The target is a DUF2132 domain-containing protein from Pseudomonadota, and the sequence shown may be a single domain of it.

Target: MNQTSKDPLHGKKLADILDELLDYYGGFDGLSREVDIRCFCIDPSVKSSLKFLRTTPWAREKVESLYLYVLRQKAKAAKQAALESENE

Starting minibinder: SVEERKAHSLEMYKETMADLREALKKFKKGGLSKKERAELKHEIYFLIAPALSLVDFLKANASNEEQRRKAEEAGAHVEEIYKSFKELAAQ

Predicted complex (target, then binder):
């Protein structure tokens, strides 16, 4: 079966997802406002967050869902920027 | 499933709380170097944060009043530990 070829997260490492979210939201302060996971607001670190996410499927799903949202927002911004350049 | 995730979260919560009790015991006992105290403080927050998140999940997914009450009691307990530890760690 080849159904996994339509998964936008195929081959994406959780550590990379977390890094991109932190970059997009400006650190753990921003990320914690977007996702209700206490590891992002109580003495947060990449190491502690990854440990929790790797052992807690529902939490990982929340983070992955937020990441898909962010990818959609980045694609929307890129399309808008392209349109603005074209109008110059 | 939700029931499998609840069972897993409850197991993790119990394990996390056992580790948290041991870490708090060491911290309250004292006799730690400045570096050891700082490292243990990190470890305790490393346990409090997932404990609260696990209880939040159990509370949000309680299927009856008994489950909801137990999750709320557990959450209040961990919140009190967190509050008390913040005061202790500031010393």
């Amino acid at each position: 079966m080849n159904q996994t070829s339509k998964d936008p997260l195929h081959g994406k490492k959780l550590a990379d997802i977390l890094d991109e979210l932190l970059d997009y939201y400006g650190g753990f302060d921003g990320l914690s406002r977007e996702v209700d996971i206490r590891c992002f607001c109580i003495d947060p670190s990449v190491k502690s967050s990854l440990k929790f996410l790797r052992t807690t499927p529902w939490a990982r799903e929340k983070v992955e869902s937020l990441y898909l949202y962010v990818l959609r927002q980045k694609a929307k911004a890129a399309k808008q920027a392209a349109l603005e350049s074209e109008n110059e | 499933s939700v029931e499998e995730r609840k069972a897993h979260s409850l197991e993790m919560y119990k394990e996390t709380m056992a580790d948290l009790r041991e870490a708090l015991k060491k911290f309250k006992k004292g006799g730690l170097s400045k570096k050891e105290r700082a490292e243990l403080k990190h470890e305790i927050y490393f346990l409090i944060a997932p404990a609260l998140s696990l209880v939040d999940f159990l509370k949000a997914n309680a299927s009856n009043e008994e489950q909801r009450r137990k999750a709320e009691e557990a959450g209040a307990h961990v919140e009190e530990i967190y509050k008390s530890f913040k005061e202790l760690a500031a010393q």

Nothing here has been measured: all structures and effects on binding are computed.

## Candidate 1

Mutating the binder's phenylalanine 46 to tyrosine and glutamate 79 to valine is predicted to weaken binding. The first mutation adds a hydroxyl in helix 2, and the second removes a charge from helix 3. Neither this candidate nor the starting design is docked reliably, so contacts cannot explain the difference. The starting design remains the reference.

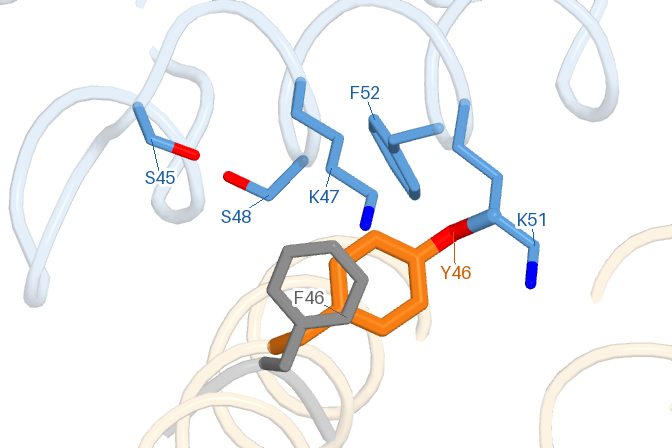
Phenylalanine 46 to tyrosine is shown near target Ser48, Lys51 and Phe52, with the old side chain gray, the new one orange and target residues blue. Only one of the repeated predictions is pictured each time, with dashes for its possible hydrogen bonds; the text goes by what most predictions agree on, which may be fewer bonds.

## Candidate 2

Alanine 49 to glutamine ranks lower than the reference. A methyl group in helix 2 becomes a longer, polar side chain, but the binder's placement is uncertain with either, leaving no structural explanation. Ala49 stays.

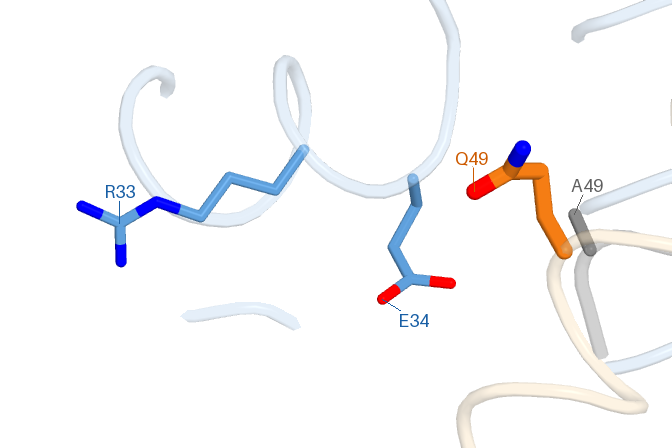
Alanine 49 to glutamine is shown near target Arg33 and Glu34, with the old binder superposed on the new pose.

## Candidate 3

Phenylalanine 46 to leucine, together with leucine 52 to glutamate, is disfavored by the calculation. Helix 2 loses an aromatic ring and gains a negative charge. Again there is no dependable binding mode to interpret, and neither mutation is kept.

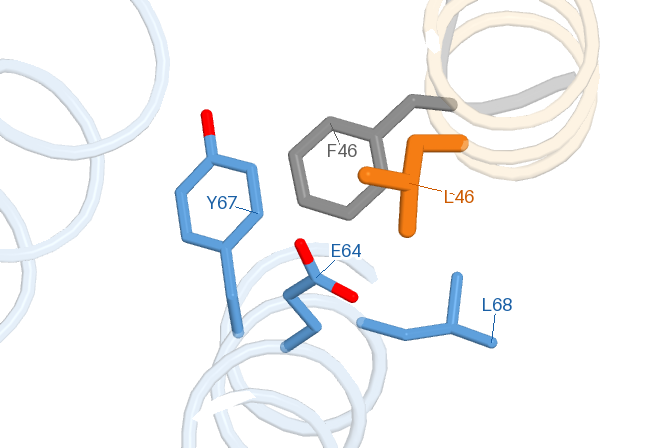
Phenylalanine 46 to leucine is shown near target Glu64, Tyr67 and Leu68, with the old binder superposed on the new pose.

## Candidate 4

Glutamate 80 to lysine is predicted to strengthen binding. The binder now adopts a well-defined position, with helix 2 against the target, yet Lys80 in helix 3 makes no lasting contact of its own. The charge reversal may act indirectly, through the binder's fold or overall electrostatics. This candidate becomes the reference.

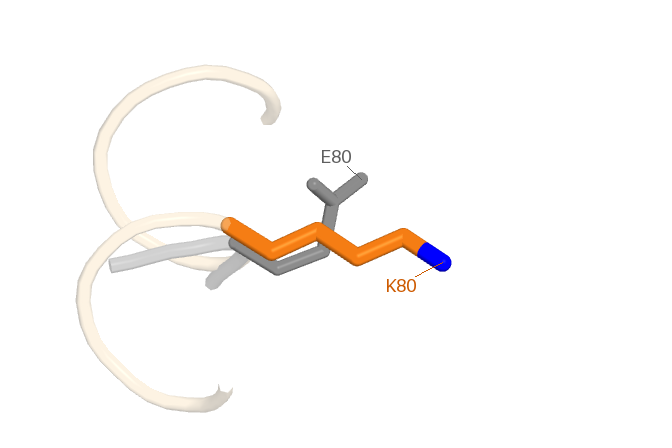
Glutamate 80 to lysine is shown, with no target residue close enough to draw.

## Candidate 5

Alanine 60 to lysine is computed to be strongly unfavorable. Ala60, in helix 2, has no consistent partner on the target, but with lysine there the binder can no longer be placed reliably. The contacts do not account for this, and alanine is retained.

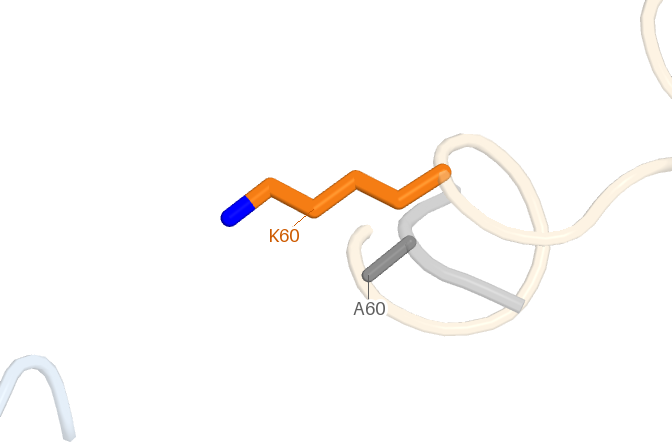
Alanine 60 to lysine is shown, with no target residue within drawing range.

## Candidate 6

The combination of aspartate 56 to histidine and tyrosine 82 to glutamate ranks far lower. In the reference, Asp56 of helix 2 forms a salt bridge with target Arg38, while Tyr82 of helix 3 rests against target Ile42. The candidate has no clear docking position. Histidine lacks the negative charge that complements arginine, and glutamate is a poor neighbor for isoleucine, so either mutation could be responsible. Both are discarded.

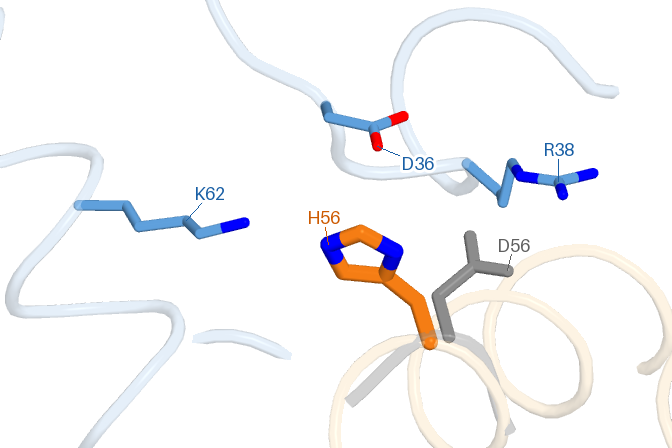
Aspartate 56 to histidine is shown near target Asp36, Arg38 and Lys62, with the candidate superposed on the reference pose.

## Candidate 7

Leucine 52 to alanine is predicted to weaken binding greatly. The binder's Leu52, in helix 2, lies against target Arg38, and trimming it leaves the binding mode unresolved. Arginine has a hydrocarbon stem as well as a charged tip, and leucine probably provides a nonpolar surface for it that alanine is too short to supply. The leucine is kept.

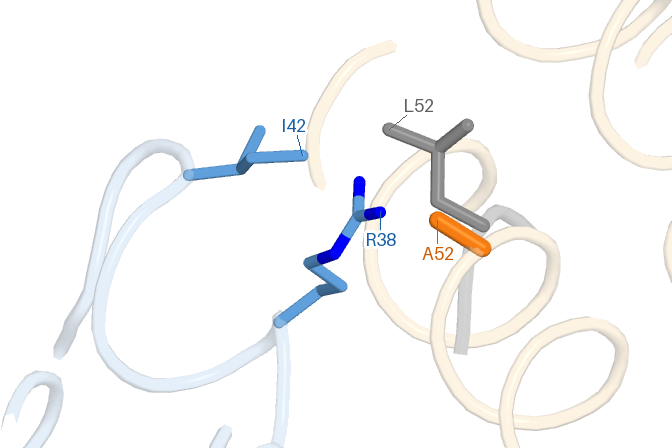
Leucine 52 to alanine is shown beside target Arg38 and Ile42.

## Candidate 8

The calculation strongly disfavors phenylalanine 46 to asparagine paired with serine 53 to tryptophan. Phe46 of the reference contacts target Ser48 and Lys51. Ser53, also in helix 2, hydrogen-bonds to the backbone of target Arg38 and nestles against that residue and target Phe52. With both mutations, the placement becomes uncertain. Tryptophan may be too bulky for so close an approach, and asparagine gives up nonpolar surface, but their effects cannot be separated. The reference stands.

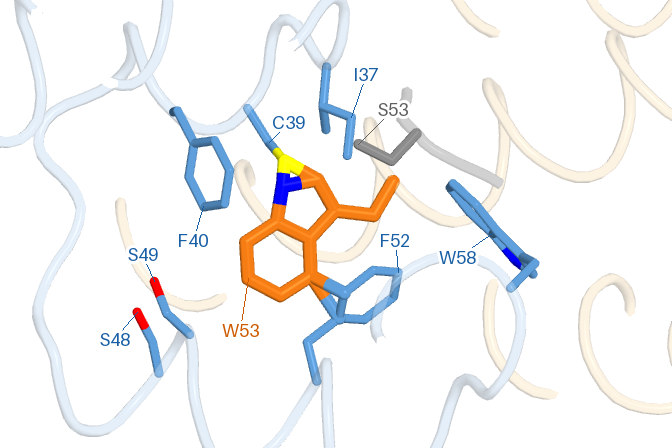
Serine 53 to tryptophan is shown among target residues including Ile37, Cys39, Phe52 and Trp58.

## Candidate 9

Leucine 52 to tyrosine with aspartate 56 to leucine ranks much lower. These binder positions are one helical turn apart and both engage target Arg38, the leucine through packing and the aspartate through a salt bridge. The candidate changes the shape of one and removes the charge of the other, and no convincing complex emerges. Disruption around Arg38 is a plausible cause, though neither mutation is tested alone. Neither is adopted.

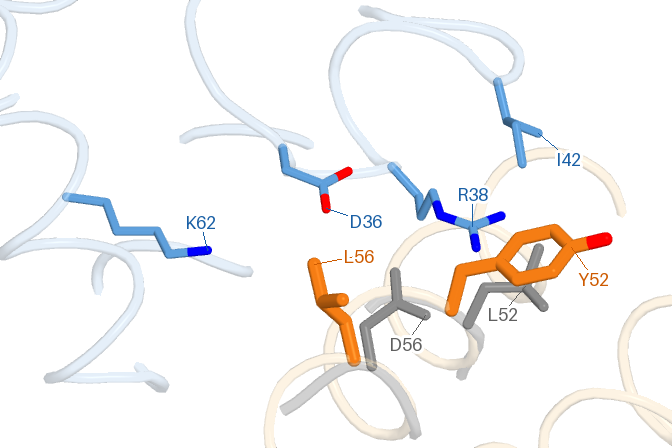
Leucine 52 to tyrosine and aspartate 56 to leucine are shown near target Asp36, Arg38, Ile42 and Lys62, with the candidate superposed on the reference pose.

## Candidate 10

Arginine 5 to aspartate and leucine 54 to tyrosine are together predicted to strengthen binding substantially. In helix 2, Leu54 contacts target Phe52; tyrosine preserves that contact and extends to target Thr56, packing against it and forming a hydrogen bond. In helix 1, Asp5 touches target Trp58 as Arg5 does, but forfeits the salt bridge to target Glu61. The binder's Ser53 also loses its packing against target Arg38.

The tyrosine, offering both a ring and a polar tip, is the more obvious source of the gain, but the pair does not establish this. Both mutations join Lys80 in the new reference.

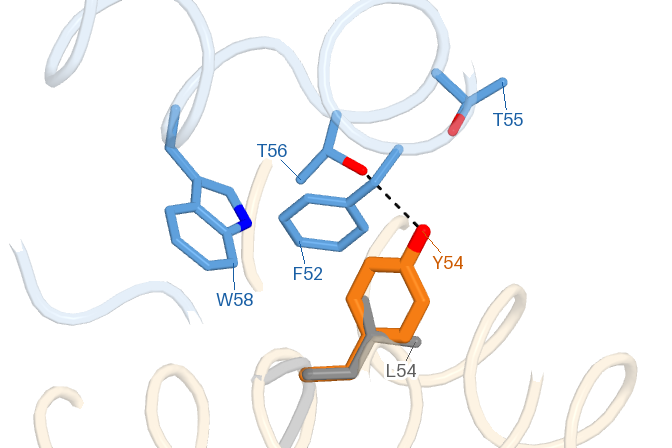
Leucine 54 to tyrosine is shown with target Phe52, Thr55, Thr56 and Trp58.

## Candidate 11

Serine 53 to glutamate is computed to be highly unfavorable. Glu53 retains the hydrogen bond to the backbone of target Arg38 and the contact with target Phe52, and it additionally presses against target Arg38 and Trp58. Those extra contacts may reflect crowding, or the cost of burying a charge beside aromatic rings. A preference for a small side chain would also fit the tryptophan in candidate 8. Ser53 remains.

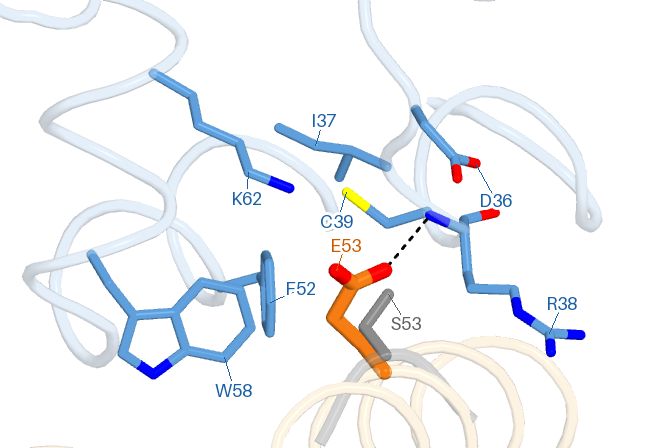
Serine 53 to glutamate is shown among target residues including Arg38, Cys39, Phe52 and Trp58.

## Candidate 12

Phenylalanine 46 to alanine plus tyrosine 54 to lysine ranks far below the reference. Phe46 leans on target Ser48, whereas Ala46 has no persistent contact. Lys54 only grazes target Phe52 and Trp58, giving up the tyrosine's close packing and its hydrogen bond to target Thr56. The binder's Ser53 regains contact with target Arg38, evidently without compensating. Removing either ring from helix 2 could explain the decline, and both are retained.

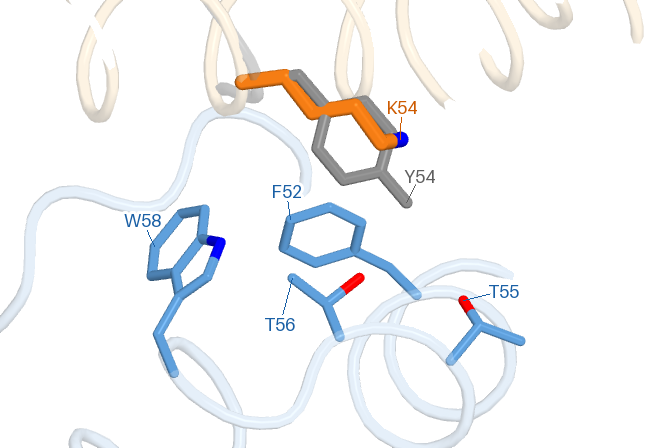
Tyrosine 54 to lysine is shown near target Phe52, Thr55, Thr56 and Trp58.

## Candidate 13

A large loss of binding is predicted for phenylalanine 46 to leucine combined with phenylalanine 57 to leucine. In the reference, these helix 2 rings meet target Ser48 and Trp58, respectively; the candidate has no trustworthy placement. Since leucine is also hydrophobic, the result suggests that size or flat aromatic shape matters at one or both positions. The reference is unchanged.

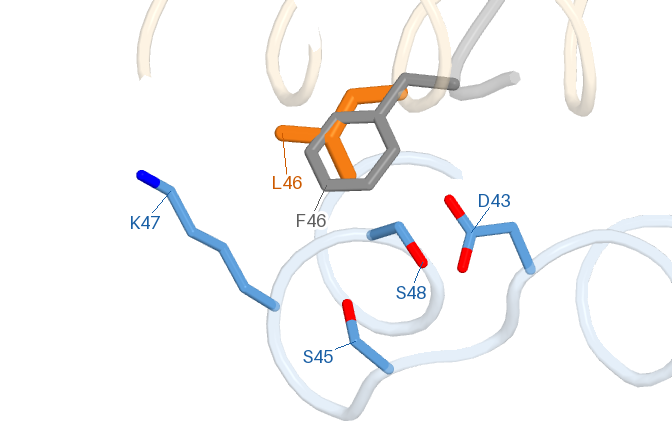
Phenylalanine 46 to leucine is shown near target Asp43, Ser45, Lys47 and Ser48.

## Candidate 14

Histidine 8 to tryptophan with tyrosine 54 to threonine is heavily disfavored by the calculation. His8, in helix 1, hydrogen-bonds to the backbone of target Thr55, while Trp8 merely lies against target Thr55 and Thr56. Thr54 brushes target Phe52 and Trp58, and its hydroxyl appears too close to the helix to reach Thr56. Packing between the binder's Ser53 and target Arg38 returns. The lost hydrogen bonds and looser fit at position 54 may all contribute, and neither mutation is carried forward.

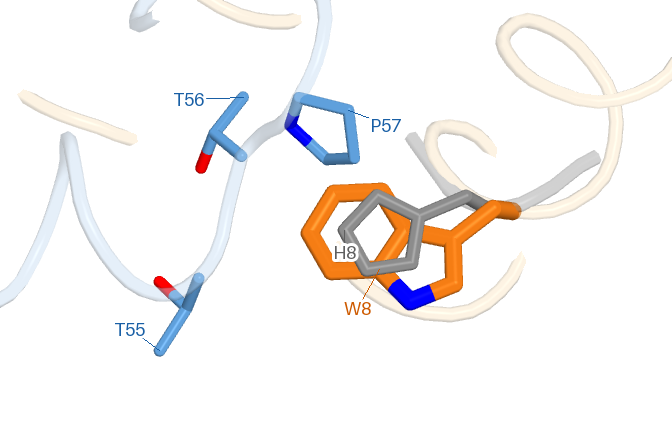
Histidine 8 to tryptophan is shown beside target Thr55, Thr56 and Pro57.

## Candidate 15

Serine 84 to alanine leaves predicted binding essentially unchanged. Neither side chain at this helix 3 position engages the target consistently, which fits the neutral result. The reference keeps its serine.

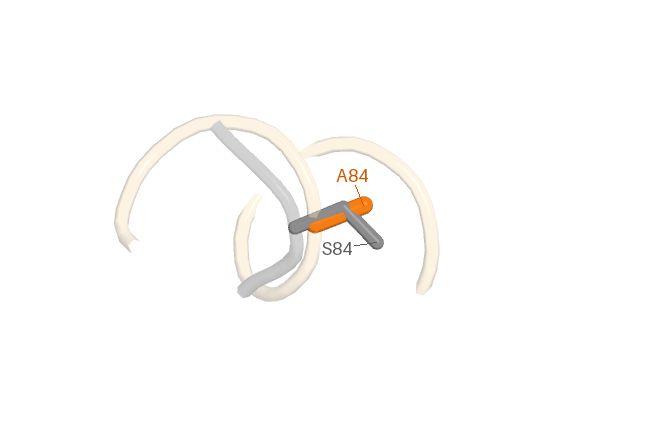
Serine 84 to alanine is shown, with no target residue near enough to appear.

## Candidate 16

Proline 50 to alanine is favored by the calculation. Both residues contact target Phe52, so the visible gains lie elsewhere: the binder's Phe46 now reaches target Cys39 and Phe52, and its His8 meets target Pro57. Proline lacks the backbone NH needed for regular helical hydrogen bonding, and alanine may let helix 2 settle more closely against the target. The mutation is kept.

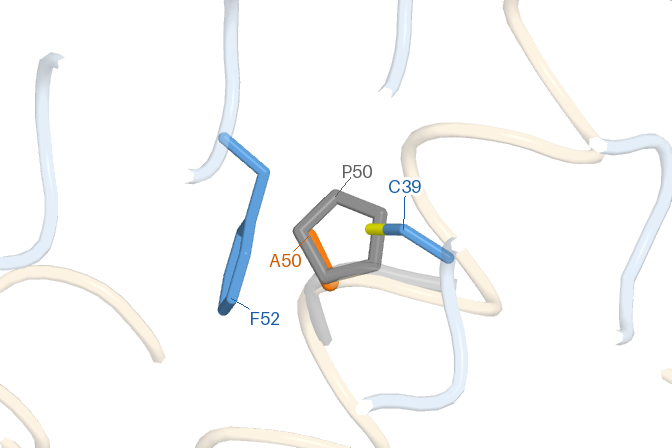
Proline 50 to alanine is shown beside target Cys39 and Phe52.

## The resulting design

Candidate 16 is the best design overall, ranking far above the start and having a confidently modelled interface. It carries arginine 5 to aspartate, proline 50 to alanine, leucine 54 to tyrosine and glutamate 80 to lysine.

Final minibinder: SVEEDKAHSLEMYKETMADLREALKKFKKGGLSKKERAELKHEIYFLIAAALSYVDFLKANASNEEQRRKAEEAGAHVEKIYKSFKELAAQ

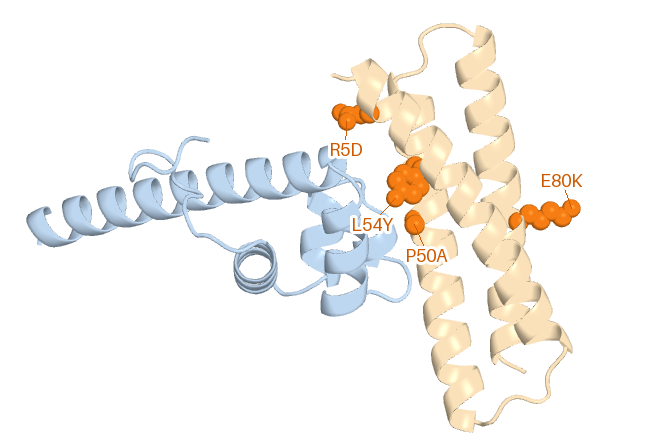
The final complex is shown with the target pale blue, the binder pale orange and the side chains that differ from the start as orange spheres.

The predictions favor a binder whose helix 2 spans target Arg38, Phe52 and Trp58. Around Arg38, they favor nonpolar bulk from Leu52 and a small, neutral Ser53 that bonds to the target backbone, with Asp56 and Glu79 supplying salt bridges. Against target Phe52, binder position 50 does better with alanine than proline. Aromatic side chains appear to suit the flanking sites: Phe46 by target Cys39, Ser48, Lys51 and Phe52, Tyr54 by target Phe52 and Thr56, and Phe57 by target Trp58. Evidence for these rings and acids comes only from paired mutations and modelled contacts.

At the edges, the binder's His8, Ser9 and His42 hydrogen-bond to target Thr55, Trp58 and Asp43, respectively, while its Tyr45, Ala49 and Tyr82 cover target Ile42. Asp5 sits near the like charge of target Glu61, so its presence is no evidence that an acid is preferred there. Away from the contacts, the calculation favors lysine over glutamate at position 80 and alanine over lysine at position 60. It argues against truncating Leu52, placing bulk or charge at position 53, and making combinations that strip helix 2 of its rings or of the aspartate facing target Arg38.